The target is an XRE family transcriptional regulator from Paenibacillus.

Target sequence: MNKVNKYRFYESIGLRELRRSRGLSVEAAALLIGIKEDQLCRYEENPSDTPVSLALRIASVLNCDYDLITFAEK

Starting nanobody, numbered sequentially along its chain: QVQLQESGGGLVQAGGSLRLSCAGSGRTSSIEVMAWFRQAPGKEREFVSSIKWDSGRTVYRDSVKGRFTIARDNAANAVYLQMNSLKPEDTAVYYCAAWLPGEPPAYWGQGTQVTVSS

A model of the two together, with the target as the first chain:
């Protein structure tokens, strides 16, 4: 078992929940991320589909460590 | 690299106005979008407004629509936030941010304090 930073699994937050907590509409978030609104909606519904480079941009926009955001399973 | 410098913060009474400025230097011709965020003590940093650099398209958080206006000045490599009808809940440190195409991290300024007294 790899013990590197296992605390990250207990602190994750959903992508949609995080976006709303930052006061961002889908429109505002999509504009900052540089994607279309329907793309963002699809990623919020299926976070595991999010490409890594885009996930990093999303974490930056939402001002949250990438490791604290749930991009794996919904 | 992009360097961002905020200015224009201060103390103002409720109902008053302030104009924040964010001057950019460095690779500013590559900026894709600039935004204002704010953070009150004990709270998470939250979105205020953004402007797409090439189109001028703007977006605002709902609670500031009609009171705040974001504008850009391409010649000065700057973005402004005109804040009218200020309320005590607008009290926060205001941060300017910029994103470049294909670069996930934002460039952030140091922040400027806005304090709205009742």
């Amino acid at each position: 078992m790899n013990k590197v930073n296992k605390y990250r699994f207990y602190e994750s937050i959903g992508l949609r929940e995080l976006r709303r907590s930052r006061g961002l509409s889908v429109e505002a978030a999509a504009l900052l991320i540089g994607i279309k609104e329907d793309q963002l909606c699809r990623y919020e519904e299926n976070p595991s589909d999010t490409p890594v480079s885009l996930a990093l941009r999303i974490a930056s926009v939402l001002n949250c460590d990438y490791d604290l955001i749930t991009f794996a399973e919904k | 690299q992009v360097q961002l410098q905020e200015s224009g913060g201060g103390l103002v009474q409720a109902g008053g106005s302030l104009r924040l400025s964010c001057a950019g230097s460095g690779r500013t011709s590559s900026i894709e979008v600039m935004a204002w965020f704010r953070q009150a003590p004990g709270k998470e940093r939250e979105f205020v407004s953004s402007i797409k650099w090439d189109s001028g398209r703007t977006v605002y958080r709902d609670s500031v629509k009609g009171r705040f206006t974001i504008a850009r000045d391409n010649a000065a490599n700057a973005v402004y936030l005109q804040m009218n009808s200020l309320k005590p809940e607008d009290t926060a440190v205001y941060y300017c941010a910029a994103w470049l195409p294909g670069e996930p991290p934002a460039y952030w300024g140091q922040g400027t304090q806005v304090t709205v007294s009742s």

Every structure and every effect on binding described here is a computed prediction rather than a measurement.

## Step 1: Position 59

The replacement Val59Tyr alters a binder CDR2 residue that rests against target Glu27 and Ala28. Under Val59Tyr, the interface is predicted to become weaker. The variant cannot be placed reliably on the target, so its contacts are unknown. A tyrosine ring may be too large to sit where valine meets the target helix. The starting design remains the template, the best design so far, on which the next step builds.

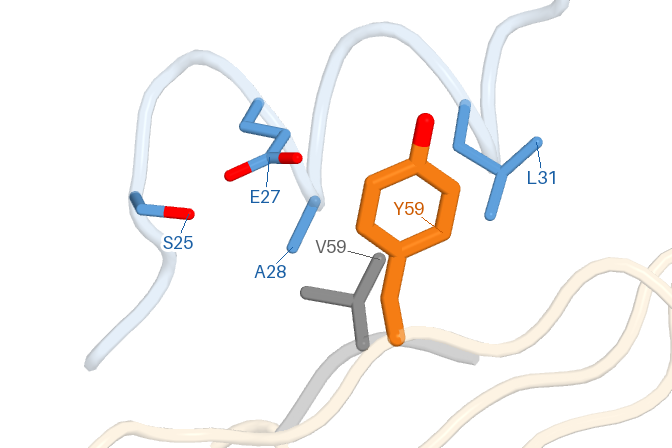
Val59Tyr is shown with the old side chain in gray, the new one in orange, and target Ser25, Glu27, Ala28 and Leu31 in blue. Here and below, any dashes link polar atoms that lie close in one sampled model; the text goes by what most predictions agree on, which may be fewer bonds.

## Step 2: Positions 99 and 106

Trp99Asp and Ala106Asn both fall in CDR3. Binder Trp99 lies against target Leu32, Arg57 and Val61 and hydrogen-bonds to Ser60, which also forms a backbone hydrogen bond with binder Ala106. The pair appears highly detrimental to predicted binding. No dependable pose emerges. Exchanging a broad indole for a small carboxylate plausibly sacrifices nonpolar packing, although Asn106 may share the blame. Neither replacement is kept.

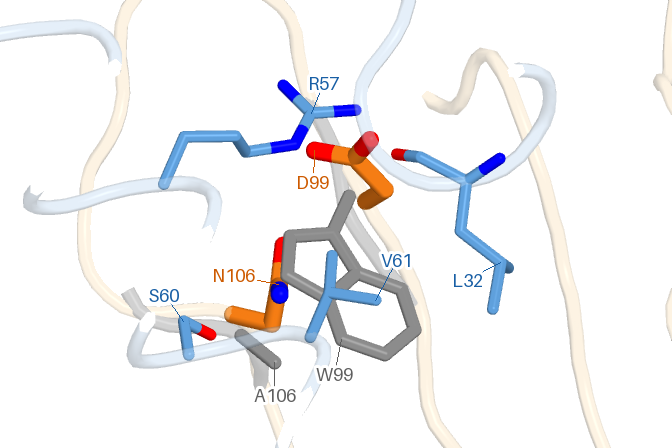
Trp99Asp and Ala106Asn are overlaid on the template's pose beside target Leu32, Arg57, Ser60 and Val61.

## Step 3: Charges in CDR2 and CDR3

This step combines Lys52Asn, Arg57Ser, Trp99Arg and Pro105Arg. Binder Lys52 and Arg57 both contact target Leu31, and that arginine also forms salt bridges with target Glu27 and Glu37. Trp99 covers target Leu32, Arg57 and Val61, while Pro105 only grazes target Ser60. The predicted effect on binding is a probable impairment. The new arrangement is uncertain, but Ser57 cannot form salt bridges, and Arg99 could bring a like charge near the target's own Arg57. The template is unchanged.

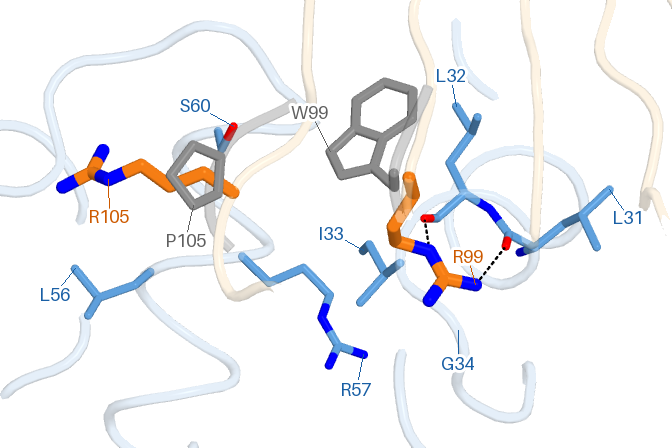
Trp99Arg and Pro105Arg are shown with target residues including Leu32, Leu56, Arg57 and Ser60.

## Step 4: Positions 32 and 50

Glu32Leu replaces the CDR1 salt-bridge partner of target Arg57, and Ser50Leu enlarges a CDR2 residue touching target Leu32. Following these replacements, predicted binding is essentially unaltered. The binder's new Leu32 finds no lasting partner, while Leu50 reaches target Ala28 and Leu32, and Pro105 settles against target Arg57, Ser60 and Val61. However, binder Glu44, Phe47 and Arg57 lose their packing with target Arg22, Leu32 and Leu31, respectively. Gains and losses seem to cancel, and the template stays.

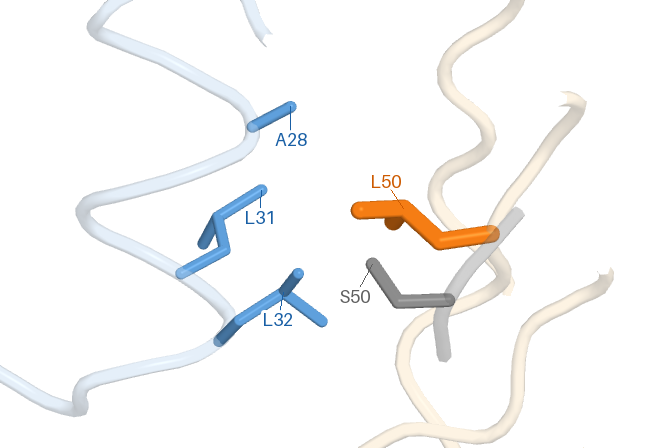
Ser50Leu is shown beside target Ala28, Leu31 and Leu32.

## Step 5: Positions 50, 100, 102 and 104

Ser50Tyr, Leu100Tyr, Gly102Gln and Pro104Tyr enter together. Ser50 touches target Leu32, Leu100 makes a backbone hydrogen bond to target Arg57, and Gly102 brushes that arginine. Pro104 sits against target Leu56 and Arg57, with a backbone hydrogen bond to Ser60. The computed verdict on this variant is an impaired binder. It has no well-defined pose. The added bulk may crowd the interface, but no single replacement can be blamed, and none is retained.

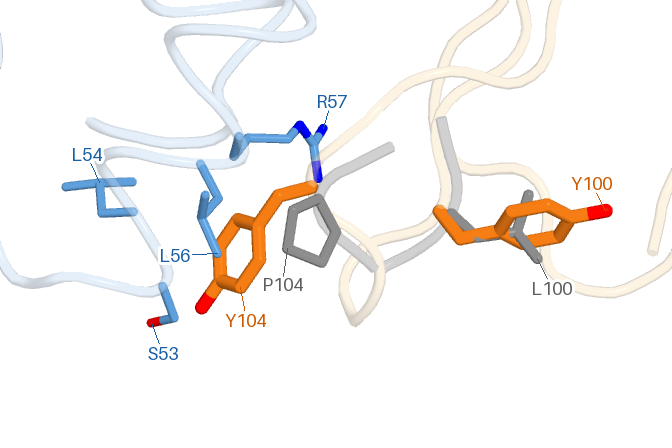
Pro104Tyr and Leu100Tyr are overlaid on the template's pose near target Ser53, Leu54, Leu56 and Arg57.

## Step 6: Tryptophan at 106

Ala106Trp changes a CDR3 residue joined to target Ser60 by a backbone hydrogen bond. According to the prediction, it probably impairs binding. The variant's contacts cannot be assigned. A backbone bond requires the loop to approach closely, and a bulky indole could prevent this. The template keeps its alanine.

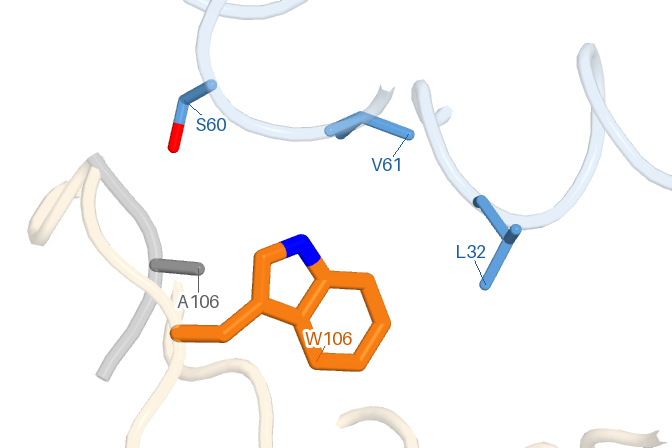
Ala106Trp is shown with target Leu32, Ser60 and Val61.

## Step 7: Glycine at 106

Ala106Gly removes the methyl group from the same partner of target Ser60. Under Ala106Gly, the interface is expected to become stronger. The backbone hydrogen bond persists, and binder Trp99 now also presses against Ser60, although binder Glu44 stops packing against target Arg22 and binder Arg57 loses its salt bridge to target Glu37. Glycine's small size and backbone freedom may let the loop fit the helix more comfortably. This variant becomes the template.

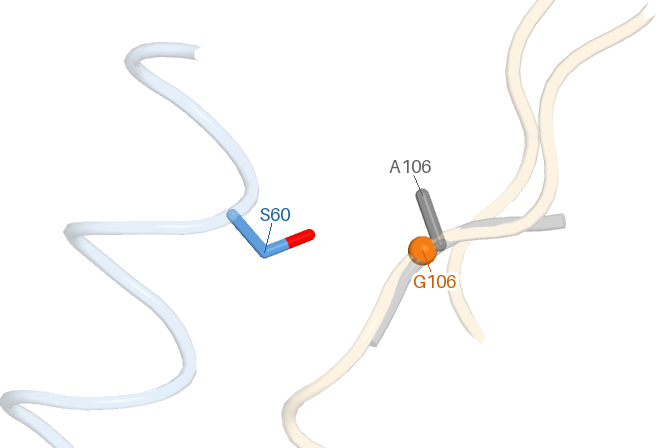
Ala106Gly is shown next to target Ser60.

## Step 8: Positions 50 and 57

Ser50Met and Arg57Lys both lie in CDR2. Ser50 contacts target Leu32, while binder Arg57 pairs with target Glu27 and leans on Leu31. Following the two replacements, modelled binding is enhanced. Met50 spans target Leu31 and Leu32, and Lys57 preserves the arginine's interactions, though Trp99 gives up its packing against target Ser60. A flexible, nonpolar methionine plausibly covers the leucines better than serine does, but its contribution cannot be separated from that of lysine. Both join the template.

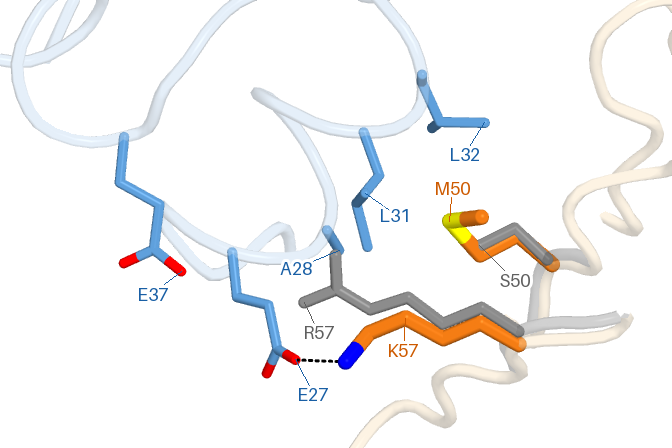
Arg57Lys and Ser50Met are shown with target Glu27, Ala28, Leu31, Leu32 and Glu37.

## Step 9: Positions 32 and 99

Glu32Thr is paired with Trp99Leu. Binder Glu32 forms a salt bridge with target Arg57, and Trp99 contacts target Leu32, Arg57, Ser60 and Val61. In the prediction, the combination appears severely detrimental to binding. No trustworthy pose is found. Leucine is nonpolar but lacks the indole's breadth and hydrogen-bond donor, so hydrophobicity alone may be insufficient here. Removing the glutamate's charge could also contribute. Both replacements are discarded.

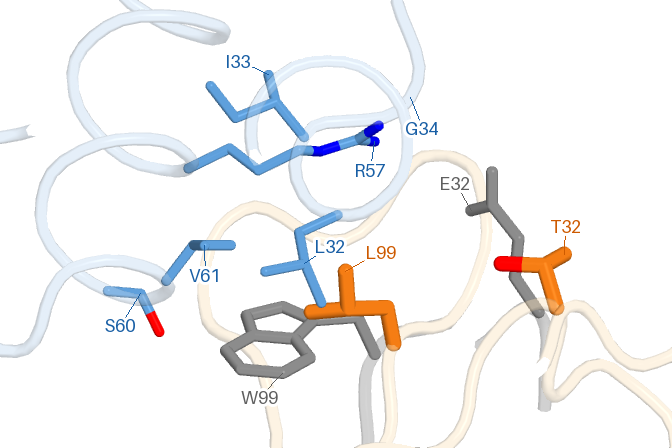
Trp99Leu and Glu32Thr are shown with target residues including Leu32, Arg57, Ser60 and Val61.

## Step 10: Arginine at 99

Trp99Arg is now made alone, at the residue bridging target Leu32, Arg57 and Val61 and hydrogen-bonding to Ser60. The computed result is a probable impairment, and a large one. The variant's placement is unresolved, but this step isolates position 99. Arginine probably suits it poorly because it puts a positive charge among nonpolar side chains and beside target Arg57. Trp99 stays.

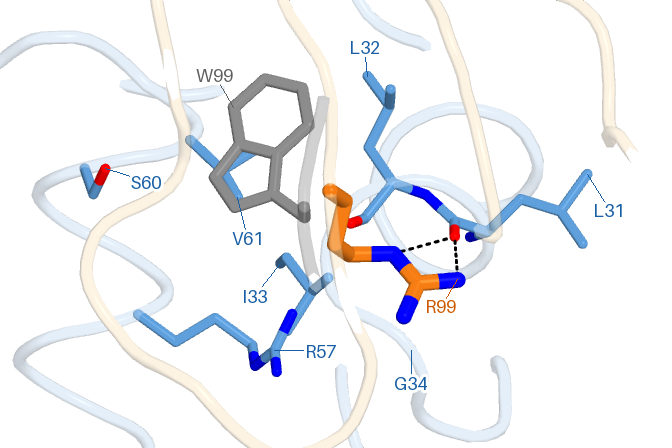
Trp99Arg is shown with target residues including Leu31, Leu32, Arg57, Ser60 and Val61.

## Step 11: Tyrosine at 104

Pro104Tyr replaces the CDR3 proline lying against target Leu56 and Arg57. The predicted verdict is a greatly impaired binder. Tyr104 keeps contact with the arginine but not with Leu56. The same arginine also loses its packing with binder Trp99 and its backbone hydrogen bond with Leu100. These wider losses suggest that, in this template, tyrosine shifts the surrounding loop. It is not adopted.

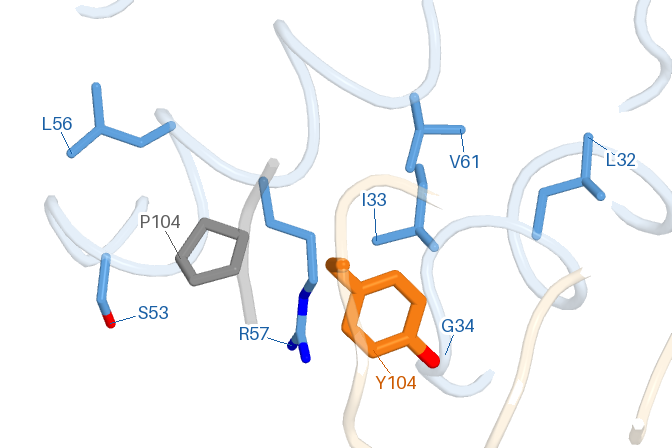
Pro104Tyr is shown with target residues including Ser53, Leu56, Arg57 and Val61.

## Step 12: Isoleucine at 33

Val33Ile adds one carbon to a CDR1 side chain that touches target Leu32. It probably impairs binding, and the predicted loss is large. Ile33 still meets that leucine, but binder Glu32 loses its salt bridge to target Arg57, and Trp99 loses both its packing against that arginine and its hydrogen bond to target Ser60. The extra bulk may push neighboring residues out of position, even though the chemistry is conservative. The template is unchanged.

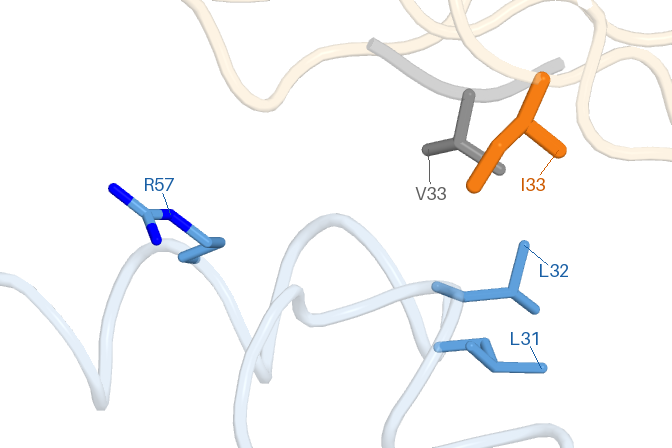
Val33Ile is shown beside target Leu31, Leu32 and Arg57.

## Step 13: Positions 33, 100, 104 and 105

This step combines Val33Pro, Leu100Phe, Pro104Tyr and Pro105Arg. Val33 touches target Leu32, Leu100 has a backbone hydrogen bond to target Arg57, Pro104 rests on target Leu56 and Arg57, and Pro105 skims target Ser60. Under these replacements, the interface is predicted to become stronger.

Pro33, Phe100 and Arg105 keep their predecessors' contacts. Tyr104 now lies against both target Leu56 and Arg57 and makes a backbone hydrogen bond to Ser60. Binder Glu103 gains a backbone hydrogen bond to target Arg57, and framework Trp108 meets target Asn63. The Glu32 salt bridge is lost, as is the contact of Trp99 with target Leu32. Because Pro104Tyr alone fares so badly, its companions probably reshape the loops to accommodate it, though which of them matters is unknown. All four enter the template.

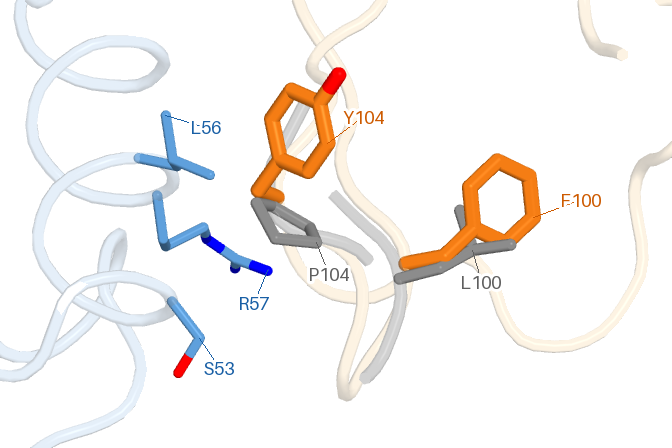
Pro104Tyr and Leu100Phe are shown with target Ser53, Leu56 and Arg57.

## Step 14: Positions 33, 59, 103 and 104

Pro33Met, Val59Asp, Glu103Asp and Tyr104Leu are made together. Pro33 contacts target Leu32, and Val59 contacts target Glu27 and Ala28. Glu103 bonds to target Arg57, while Tyr104 engages target Leu56, Arg57 and Ser60. The set appears strongly detrimental to computed binding.

Met33 still touches the leucine, but Asp59 puts a negative charge close to target Glu27, whose salt bridge with binder Lys57 disappears. Target Arg57 loses its backbone hydrogen bonds with binder positions 100 and 103 and its packing with position 104. New contacts, including a restored Glu32 salt bridge, do not compensate. Charge repulsion and a looser hold on the target arginine are both plausible causes, and the set is dropped.

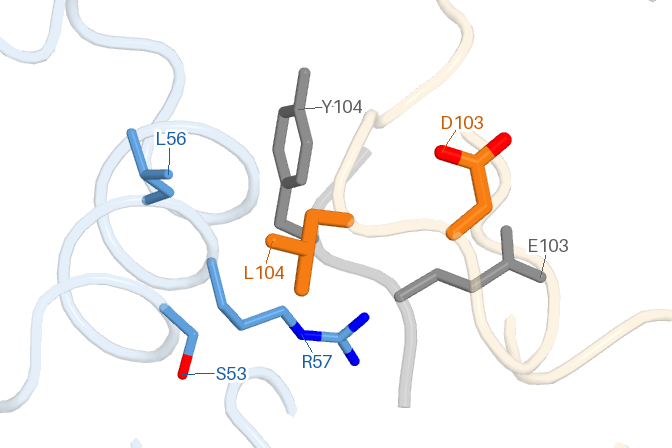
Tyr104Leu and Glu103Asp are shown near target Ser53, Leu56 and Arg57.

## Step 15: Positions 35, 100, 102 and 106

The replacements are Ala35Gly, Phe100Trp, Gly102Glu and Gly106Asn. Ala35 and Gly102 make only glancing contact with target Leu32 and Arg57, respectively, while Phe100 and Gly106 form backbone hydrogen bonds to target Arg57 and Ser60. The prediction is a probable, severe impairment. No clear pose is available to explain it. Asn106 is one suspect, since every variant with a residue larger than alanine there fares worse. The template stands.

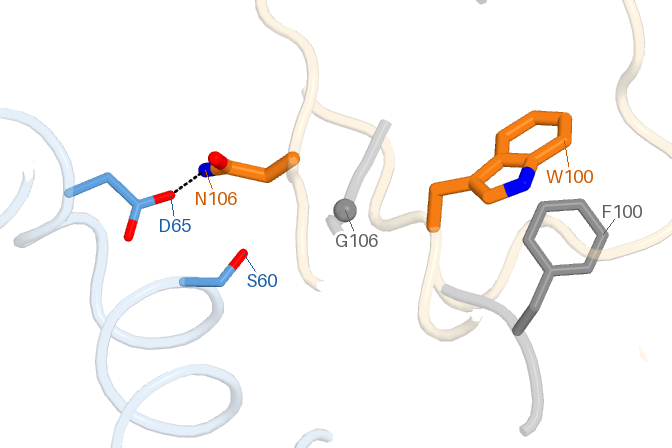
Gly106Asn and Phe100Trp are shown with target Ser60 and Asp65.

## Step 16: Asparagine at 33

Pro33Asn puts a polar amide where proline meets target Leu32. Following this replacement, expected binding is about the same. Asn33 keeps the leucine contact, binder Glu32 regains its salt bridge to target Arg57, and Trp99 again reaches target Leu32. In exchange, framework Phe37 leaves that leucine, and Phe100 loses its backbone hydrogen bond to target Arg57. The changes seem to balance, and Pro33 is retained.

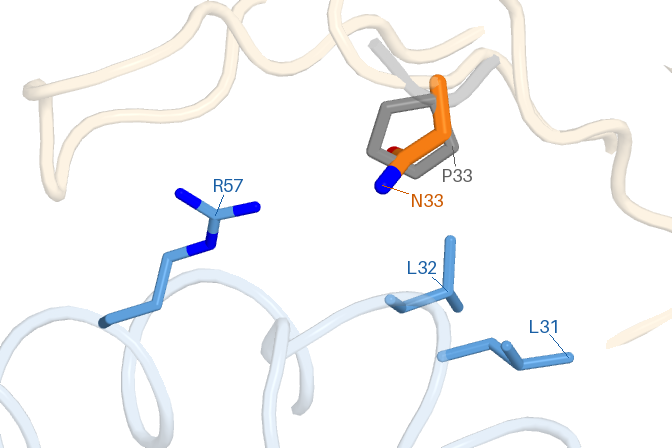
Pro33Asn is shown beside target Leu31, Leu32 and Arg57.

## What the target favors

The best design is the template from step 13, predicted to bind far better than the starting nanobody. It carries Val33Pro, Ser50Met, Arg57Lys, Leu100Phe, Pro104Tyr, Pro105Arg and Ala106Gly.

Final sequence: QVQLQESGGGLVQAGGSLRLSCAGSGRTSSIEPMAWFRQAPGKEREFVSMIKWDSGKTVYRDSVKGRFTIARDNAANAVYLQMNSLKPEDTAVYYCAAWFPGEYRGYWGQGTQVTVSS

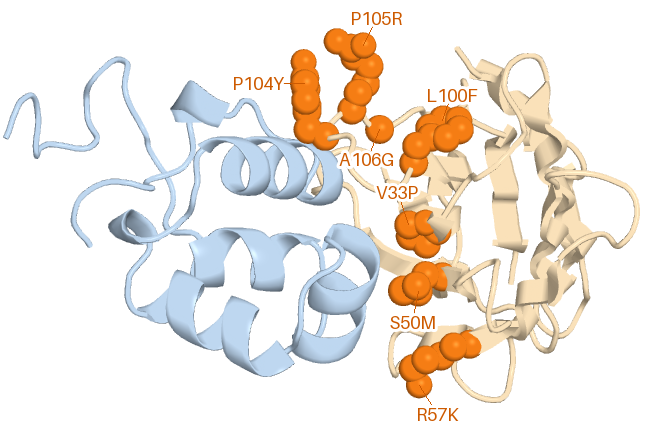
The final complex is shown with the target in pale blue, the binder in pale orange, and side chains that differ from the start as orange spheres.

The predictions favor nonpolar cover for target Ala28, Leu31 and Leu32, supplied by binder Phe37, Phe47, Met50 and Val59, together with a compact residue such as proline or asparagine at 33. Complementary charges flank this patch, with binder Lys57 facing target Glu27 and binder Glu44 facing target Arg22.

Along the target helix from Leu56 to Val61, they favor tryptophan at binder position 99 and glycine at 106. Positions 100, 103, 104 and 106 hold target Arg57 and Ser60 through backbone hydrogen bonds, so side chains here probably need to preserve the shape of CDR3. Tyrosine at 104 is favored only in the combination with Pro33, Phe100 and Arg105.

The predictions argue against replacing Trp99, adding bulk at 106, or placing isoleucine at 33 or tyrosine at 59. Less directly, they also warn against an acidic side chain beside target Glu27.